Changes to a nanobody designed against a bacterial histidine phosphatase family protein

The target, a bacterial histidine phosphatase family protein: MLTYKIHILRHGLTQANLEGRYIGRSDPPLCEQGRAQIRELVAECEYPSVQHVYTSPLLRARQTAEMIYPSQEQEAVDKLRELDFGDFEGRTAAQLEHDEAFRAWIAAPPSARTPNGESGTDLLGRAVEALAYIFAQMMEQRMTDVAVVTHGTLIMNLLAAMGLPQRGLLRWNTQPGAGYTLLLTPQMWMRDRKFEVYGQIPFRCM

The starting nanobody, numbered sequentially rather than by an antibody scheme: QVQLVESGGGLVQAEGSLRLSCLVSGDINPFYEMGWYRQAPGKQREFVARINFGWGTEYADSVRGRFTISKDNSKKTLYLQMGSLQPEDTAVYYCRLVGSGSYWGQGTQVTVSS

All structures and outcomes below were computed, with each design judged at its predicted interface, and none was measured.

1. The first mutant carried p.Ser102Glu in CDR3, where the serine had no stable contact with the target. The change was predicted to be advantageous. Glutamate found no lasting partner either. Elsewhere, binder Phe53, Lys76 and Ser100 settled against target Gly20, Leu170 and Ala107, respectively, while binder Lys71 lost a hydrogen bond to target Asn173. Any benefit was presumably indirect. This mutant became the baseline.

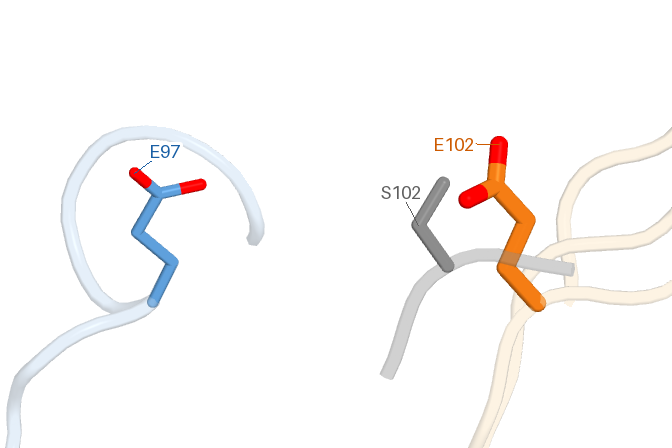
The p.Ser102Glu change and target Glu97, with the old side chain in gray, the new one in orange and target residues in blue. In every panel, a dashed line is a polar contact in that particular model; the text follows the consensus of the predictions, so the two can differ.

2. The change p.Ser100Tyr replaced a CDR3 serine that rested against target Ile106 and Ala107. The calculation disfavored it. Tyrosine reached the same two residues, but binder Asn52 lost its hydrogen bond to the backbone of target Leu18, and binder Phe53 left target Gly20. The bulky ring may have nudged the nanobody out of position.

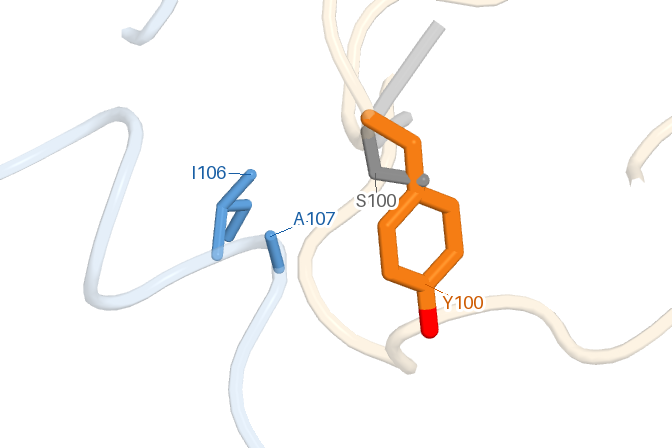
The p.Ser100Tyr change with target Ile106 and Ala107.

3. This mutant combined p.Asn29Ile in CDR1 with p.Gly56Val in CDR2. Asn29 had lain against target Ile106 and hydrogen-bonded to its backbone, while Gly56 grazed target Leu13, Asn17 and Leu18. The pair was predicted to be severely damaging, and no reliable complex emerged. Isoleucine has no side-chain hydrogen-bonding group, and valine restricts a loop more than glycine does, so either could have been responsible.

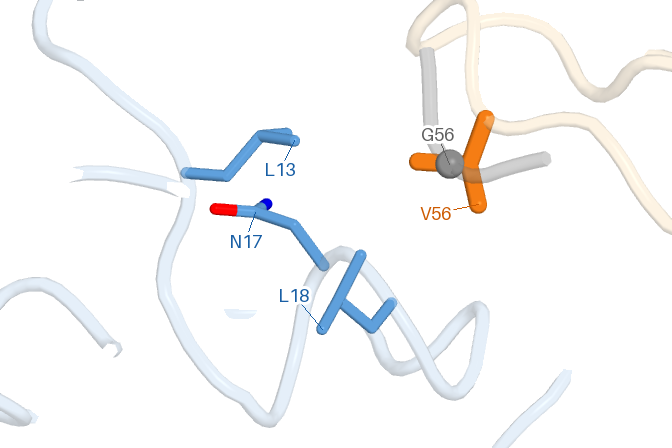
The p.Gly56Val change with target Leu13, Asn17 and Leu18.

4. Two CDR2 changes, p.Asn52Asp and p.Gly54Asp, were made together. Asn52 had hydrogen-bonded to the backbone of target Asn17 and Leu18 and leaned on Gly20; the backbone of binder Gly54 had bonded to target Arg10. Predicted binding diminished sharply, and the nanobody could not be placed with confidence. Lost hydrogen bonds or repulsion between the two nearby carboxylates were plausible causes, but this mutant could not apportion the effect.

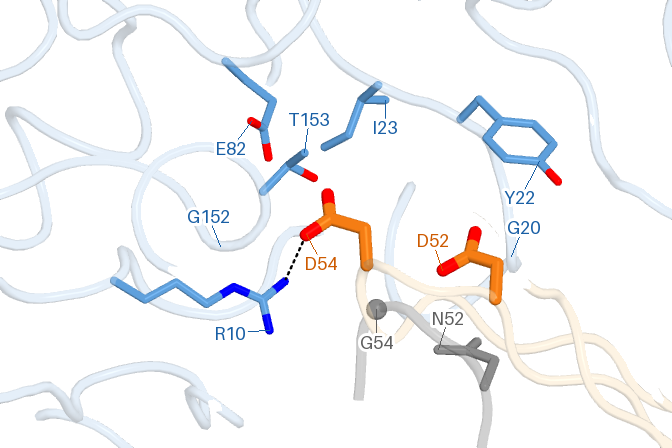
The p.Asn52Asp and p.Gly54Asp changes amid target residues including Arg10, Gly20 and Glu82.

5. Next came p.Thr57Asp in CDR2 and p.Ser100Leu in CDR3. The threonine had only brushed target Gln33, and the serine had contacted target Ile106 and Ala107. The combination was predicted to be strongly deleterious, leaving the binding mode uncertain. Crowding at position 100 would agree with the tyrosine result, although the added charge could also have mattered.

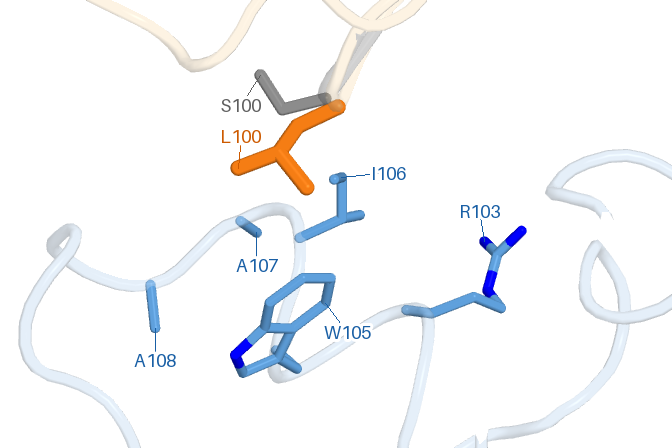
The p.Ser100Leu change, laid onto the earlier design's pose, with target Arg103 and Trp105 to Ala108.

6. The changes p.Tyr32Asn and p.Asn52Pro removed a CDR1 ring that lay on target Leu170 and the CDR2 amide that bonded to target Asn17 and Leu18. The calculation heavily disfavored this mutant. Asn32 merely skimmed target Ile106, and Pro52 kept the Gly20 contact without either hydrogen bond. Binder Trp55 and Asn73 also lost bonds to the target backbone. A few gains at binder Pro30 and Phe31 apparently could not compensate.

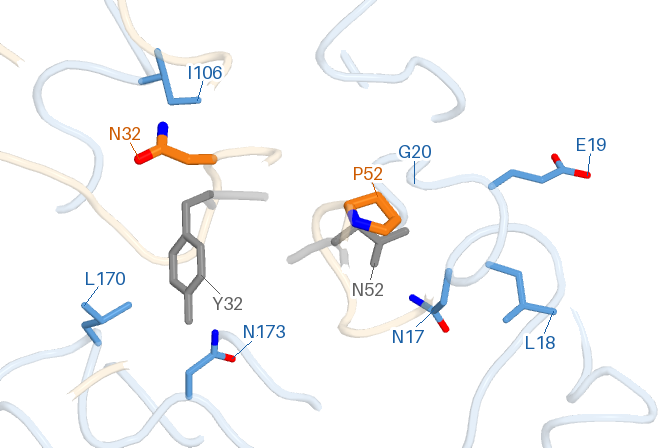
The p.Tyr32Asn and p.Asn52Pro changes with target Asn17 to Gly20, Ile106, Leu170 and Asn173.

7. The single change p.Phe31Ile altered a CDR1 residue nestled among target Tyr22, Phe85 and Trp105. It was predicted to be highly damaging, and the model gave no dependable placement. Isoleucine is also hydrophobic, but shorter and branched, which suggested that this aromatic cluster needed the reach and flat face of a ring.

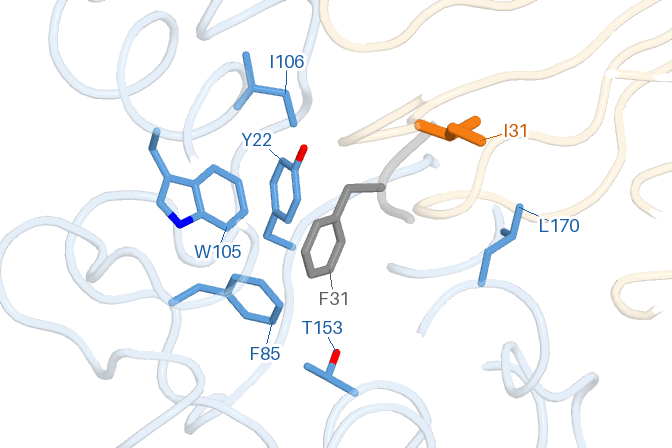
The p.Phe31Ile change, laid onto the earlier design's pose, with target residues including Tyr22, Phe85 and Trp105.

8. Here p.Asn52Asp was tested alone, again replacing the amide bonded to the backbone of target Asn17 and Leu18. It was predicted to diminish binding greatly, and no credible complex formed. Aspartate is nearly the same shape as asparagine, but its charged side chain cannot donate hydrogen bonds and would be repelled by backbone carbonyls, a likely explanation. This change was therefore sufficient to account for mutant 4.

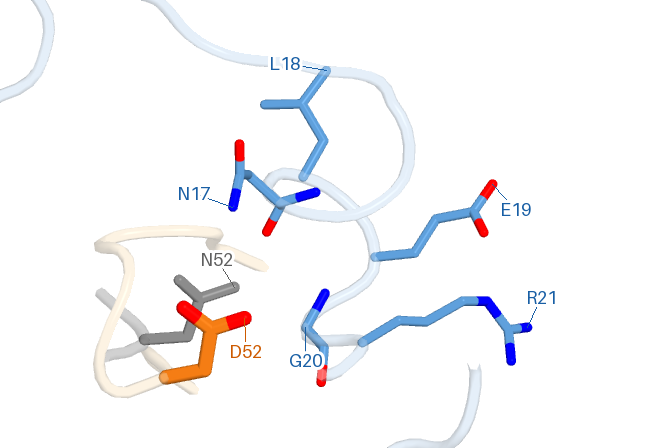
The p.Asn52Asp change with target Asn17 to Arg21.

9. The pair p.Asn52Gly and p.Gly54Glu revisited the CDR2 positions that bonded to target Asn17 and Leu18 and to target Arg10, respectively. The prediction was strongly deleterious. The nanobody shifted, Gly52 held no stable contact, and binder Phe31 slipped off target Tyr22's side chain. Glu54 formed a salt bridge with target Arg10 and a hydrogen bond to Asn17, but approached the like charge of target Glu82. Either that repulsion or the missing amide may have outweighed the gains.

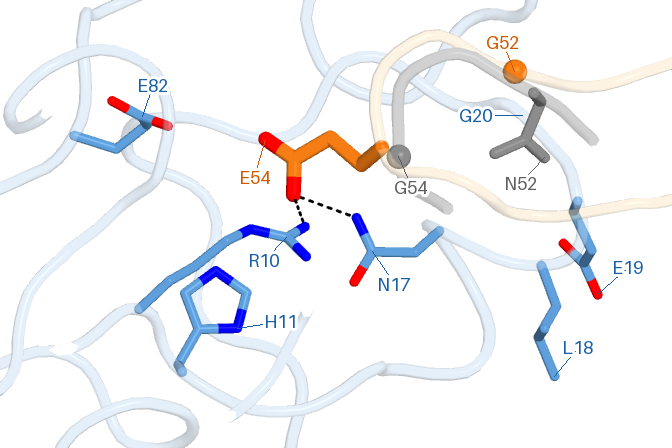
The p.Asn52Gly and p.Gly54Glu changes with target residues including Arg10, Asn17 and Glu82.

10. This mutant carried p.Trp55Thr and p.Thr57His in CDR2. Trp55 had covered the target loop from Asn173 to Pro176, hydrogen-bonding to Asn173 and the Thr174 backbone, whereas Thr57 scarcely reached target Gln33. The calculation strongly disfavored the pair and found no convincing pose. Losing the broad indole surface seemed the likelier cause, though it was not tested separately.

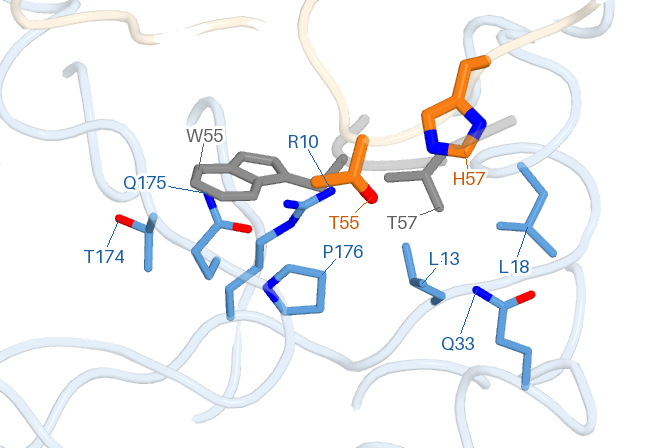
The p.Trp55Thr and p.Thr57His changes with target residues including Gln33 and Thr174 to Pro176.

11. In CDR1, p.Pro30Gly removed a ring that pressed on target Met156; in CDR3, p.Ser100Arg replaced the serine beside target Ile106 and Ala107. Together they were predicted to be very damaging. The nanobody adopted a different pose, with Gly30 only grazing target Leu170 and Arg100 hydrogen-bonding to target Tyr22, Trp105 and Ala108. A looser CDR1 or the long arginine might have displaced it.

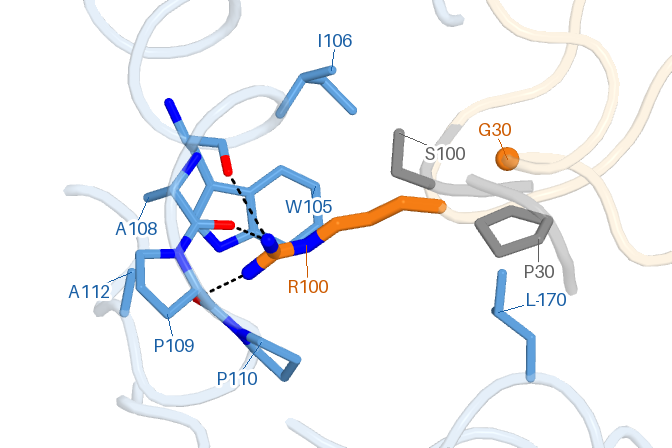
The p.Pro30Gly and p.Ser100Arg changes, with the old binder laid onto the new pose, near target residues including Trp105, Ile106 and Leu170.

12. The changes p.Asn29Ser and p.Ser100Ala affected the asparagine bonded to target Ile106 and the serine touching Ile106 and Ala107. They were predicted to be neutral, and the baseline was retained. Ser29 lost the hydrogen bond and barely reached Ile106, while Ala100 still met Ala107. That bond thus appeared dispensable here, and small residues seemed to fit both positions.

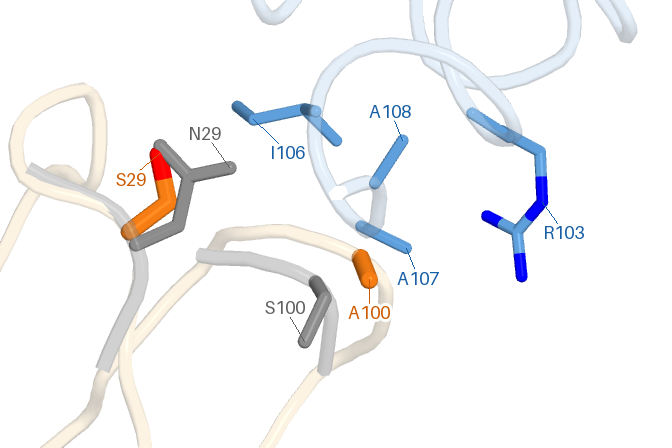
The p.Asn29Ser and p.Ser100Ala changes with target Arg103 and Ile106 to Ala108.

13. This mutant joined p.Gly54Asp and p.Glu58Lys in CDR2. The backbone of Gly54 had bonded to target Arg10, and Glu58 had no persistent partner. The pair was predicted to boost binding. Asp54 kept the backbone bond and added a salt bridge to Arg10 and a hydrogen bond to target Asn17; Lys58 remained free. Binder Arg50 gained a bond to target Leu18, and binder Phe53 and Lys71 bonded to target Asn173 as binder Asn73 let go of it. Unlike mutants 4 and 9, this one kept Asn52. The salt bridge was the likeliest benefit, though a contribution from Lys58 could not be excluded. Both changes entered the baseline.

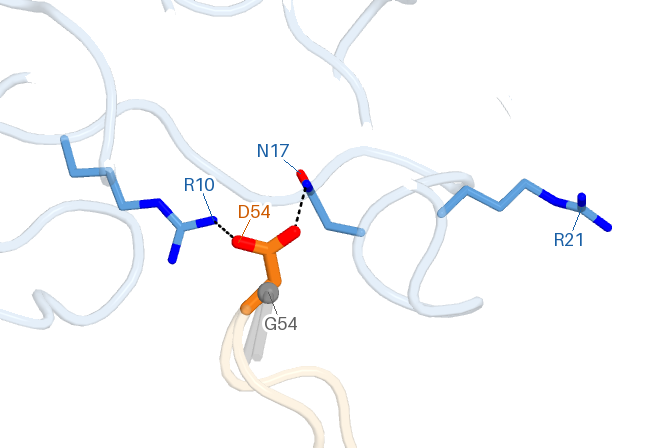
The p.Gly54Asp change with target Arg10, Asn17 and Arg21.

14. The changes p.Thr57Ile in CDR2 and p.Gly99Ser in CDR3 replaced a threonine now without stable contacts and a glycine that skimmed target Ile106. The calculation favored this mutant, which became the baseline. Ile57 lightly touched target Leu18, and Ser99 still only skimmed Ile106. Binder Asn73 regained its bond to target Asn173, while binder Asn52 lost its bond to Leu18. These small shifts did not clearly explain the gain.

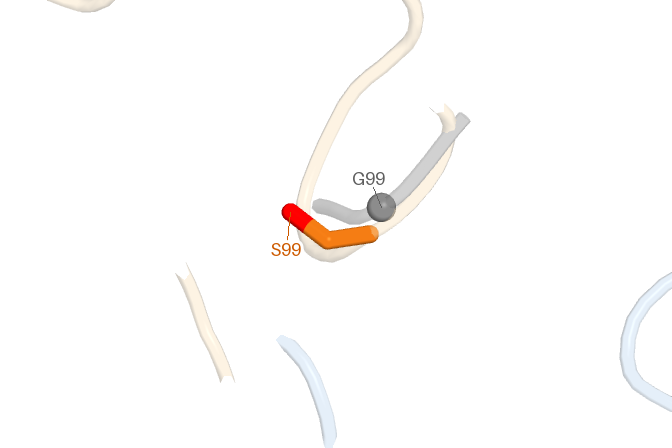
The p.Gly99Ser change, with no target residue close enough to be drawn.

15. The change p.Pro30Glu replaced the CDR1 proline lying against target Pro110 and Met156. It was predicted to be markedly deleterious. Glutamate made no lasting contact, and binder Ile28, Asn29 and Phe31 lost interactions with target Leu170, Ile106 and Tyr22, respectively, while binder Tyr32 found new partners. As with the glycine in mutant 11, the loop probably missed proline's rigidity and nonpolar surface.

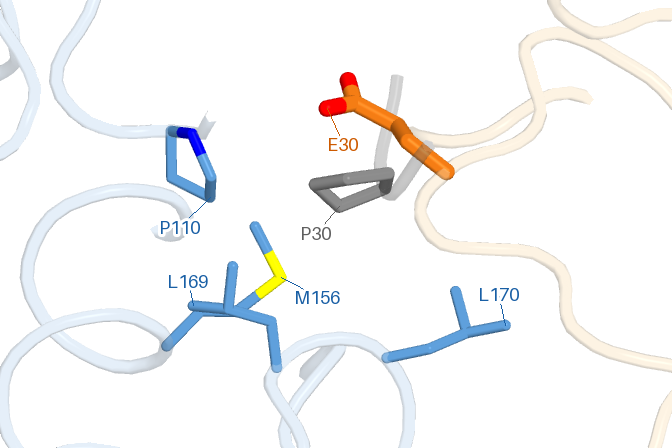
The p.Pro30Glu change with target Pro110, Met156, Leu169 and Leu170.

The best design was mutant 14, carrying p.Gly54Asp, p.Thr57Ile, p.Glu58Lys, p.Gly99Ser and p.Ser102Glu. The calculation favored it by a wide margin over the starting nanobody and modelled its interface with confidence.

Its sequence: QVQLVESGGGLVQAEGSLRLSCLVSGDINPFYEMGWYRQAPGKQREFVARINFDWGIKYADSVRGRFTISKDNSKKTLYLQMGSLQPEDTAVYYCRLVSSGEYWGQGTQVTVSS

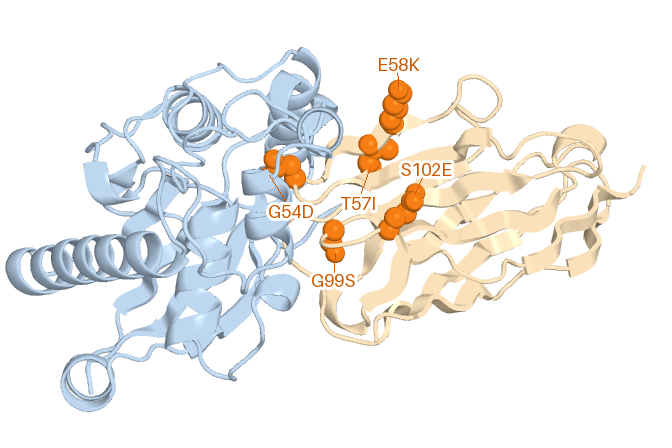
The final complex, with the target in pale blue, the binder in pale orange and side chains that differ from the start as orange spheres.

Against this target, the predictions favored an interface carried by CDR1 and CDR2. CDR1 supplied the nonpolar surface: an aromatic Phe31 among target Tyr22, Phe85 and Trp105, a rigid Pro30 against target Pro110 and Met156, and Ile28 and Tyr32 on target Leu170. CDR2 supplied a neutral amide at position 52 for the target Asn17 backbone, a short acid at 54 for target Arg10, and large rings at 53 and 55 for target Tyr22 and the Asn173 to Pro176 loop. Framework Lys71 and Asn73 added hydrogen bonds to target Asn173. The clearest things to avoid, each tested alone, were aspartate at 52, isoleucine at 31, glutamate at 30 and tyrosine at 100. Evidence from paired changes, though less certain, also favored keeping Trp55 and a small residue at 100.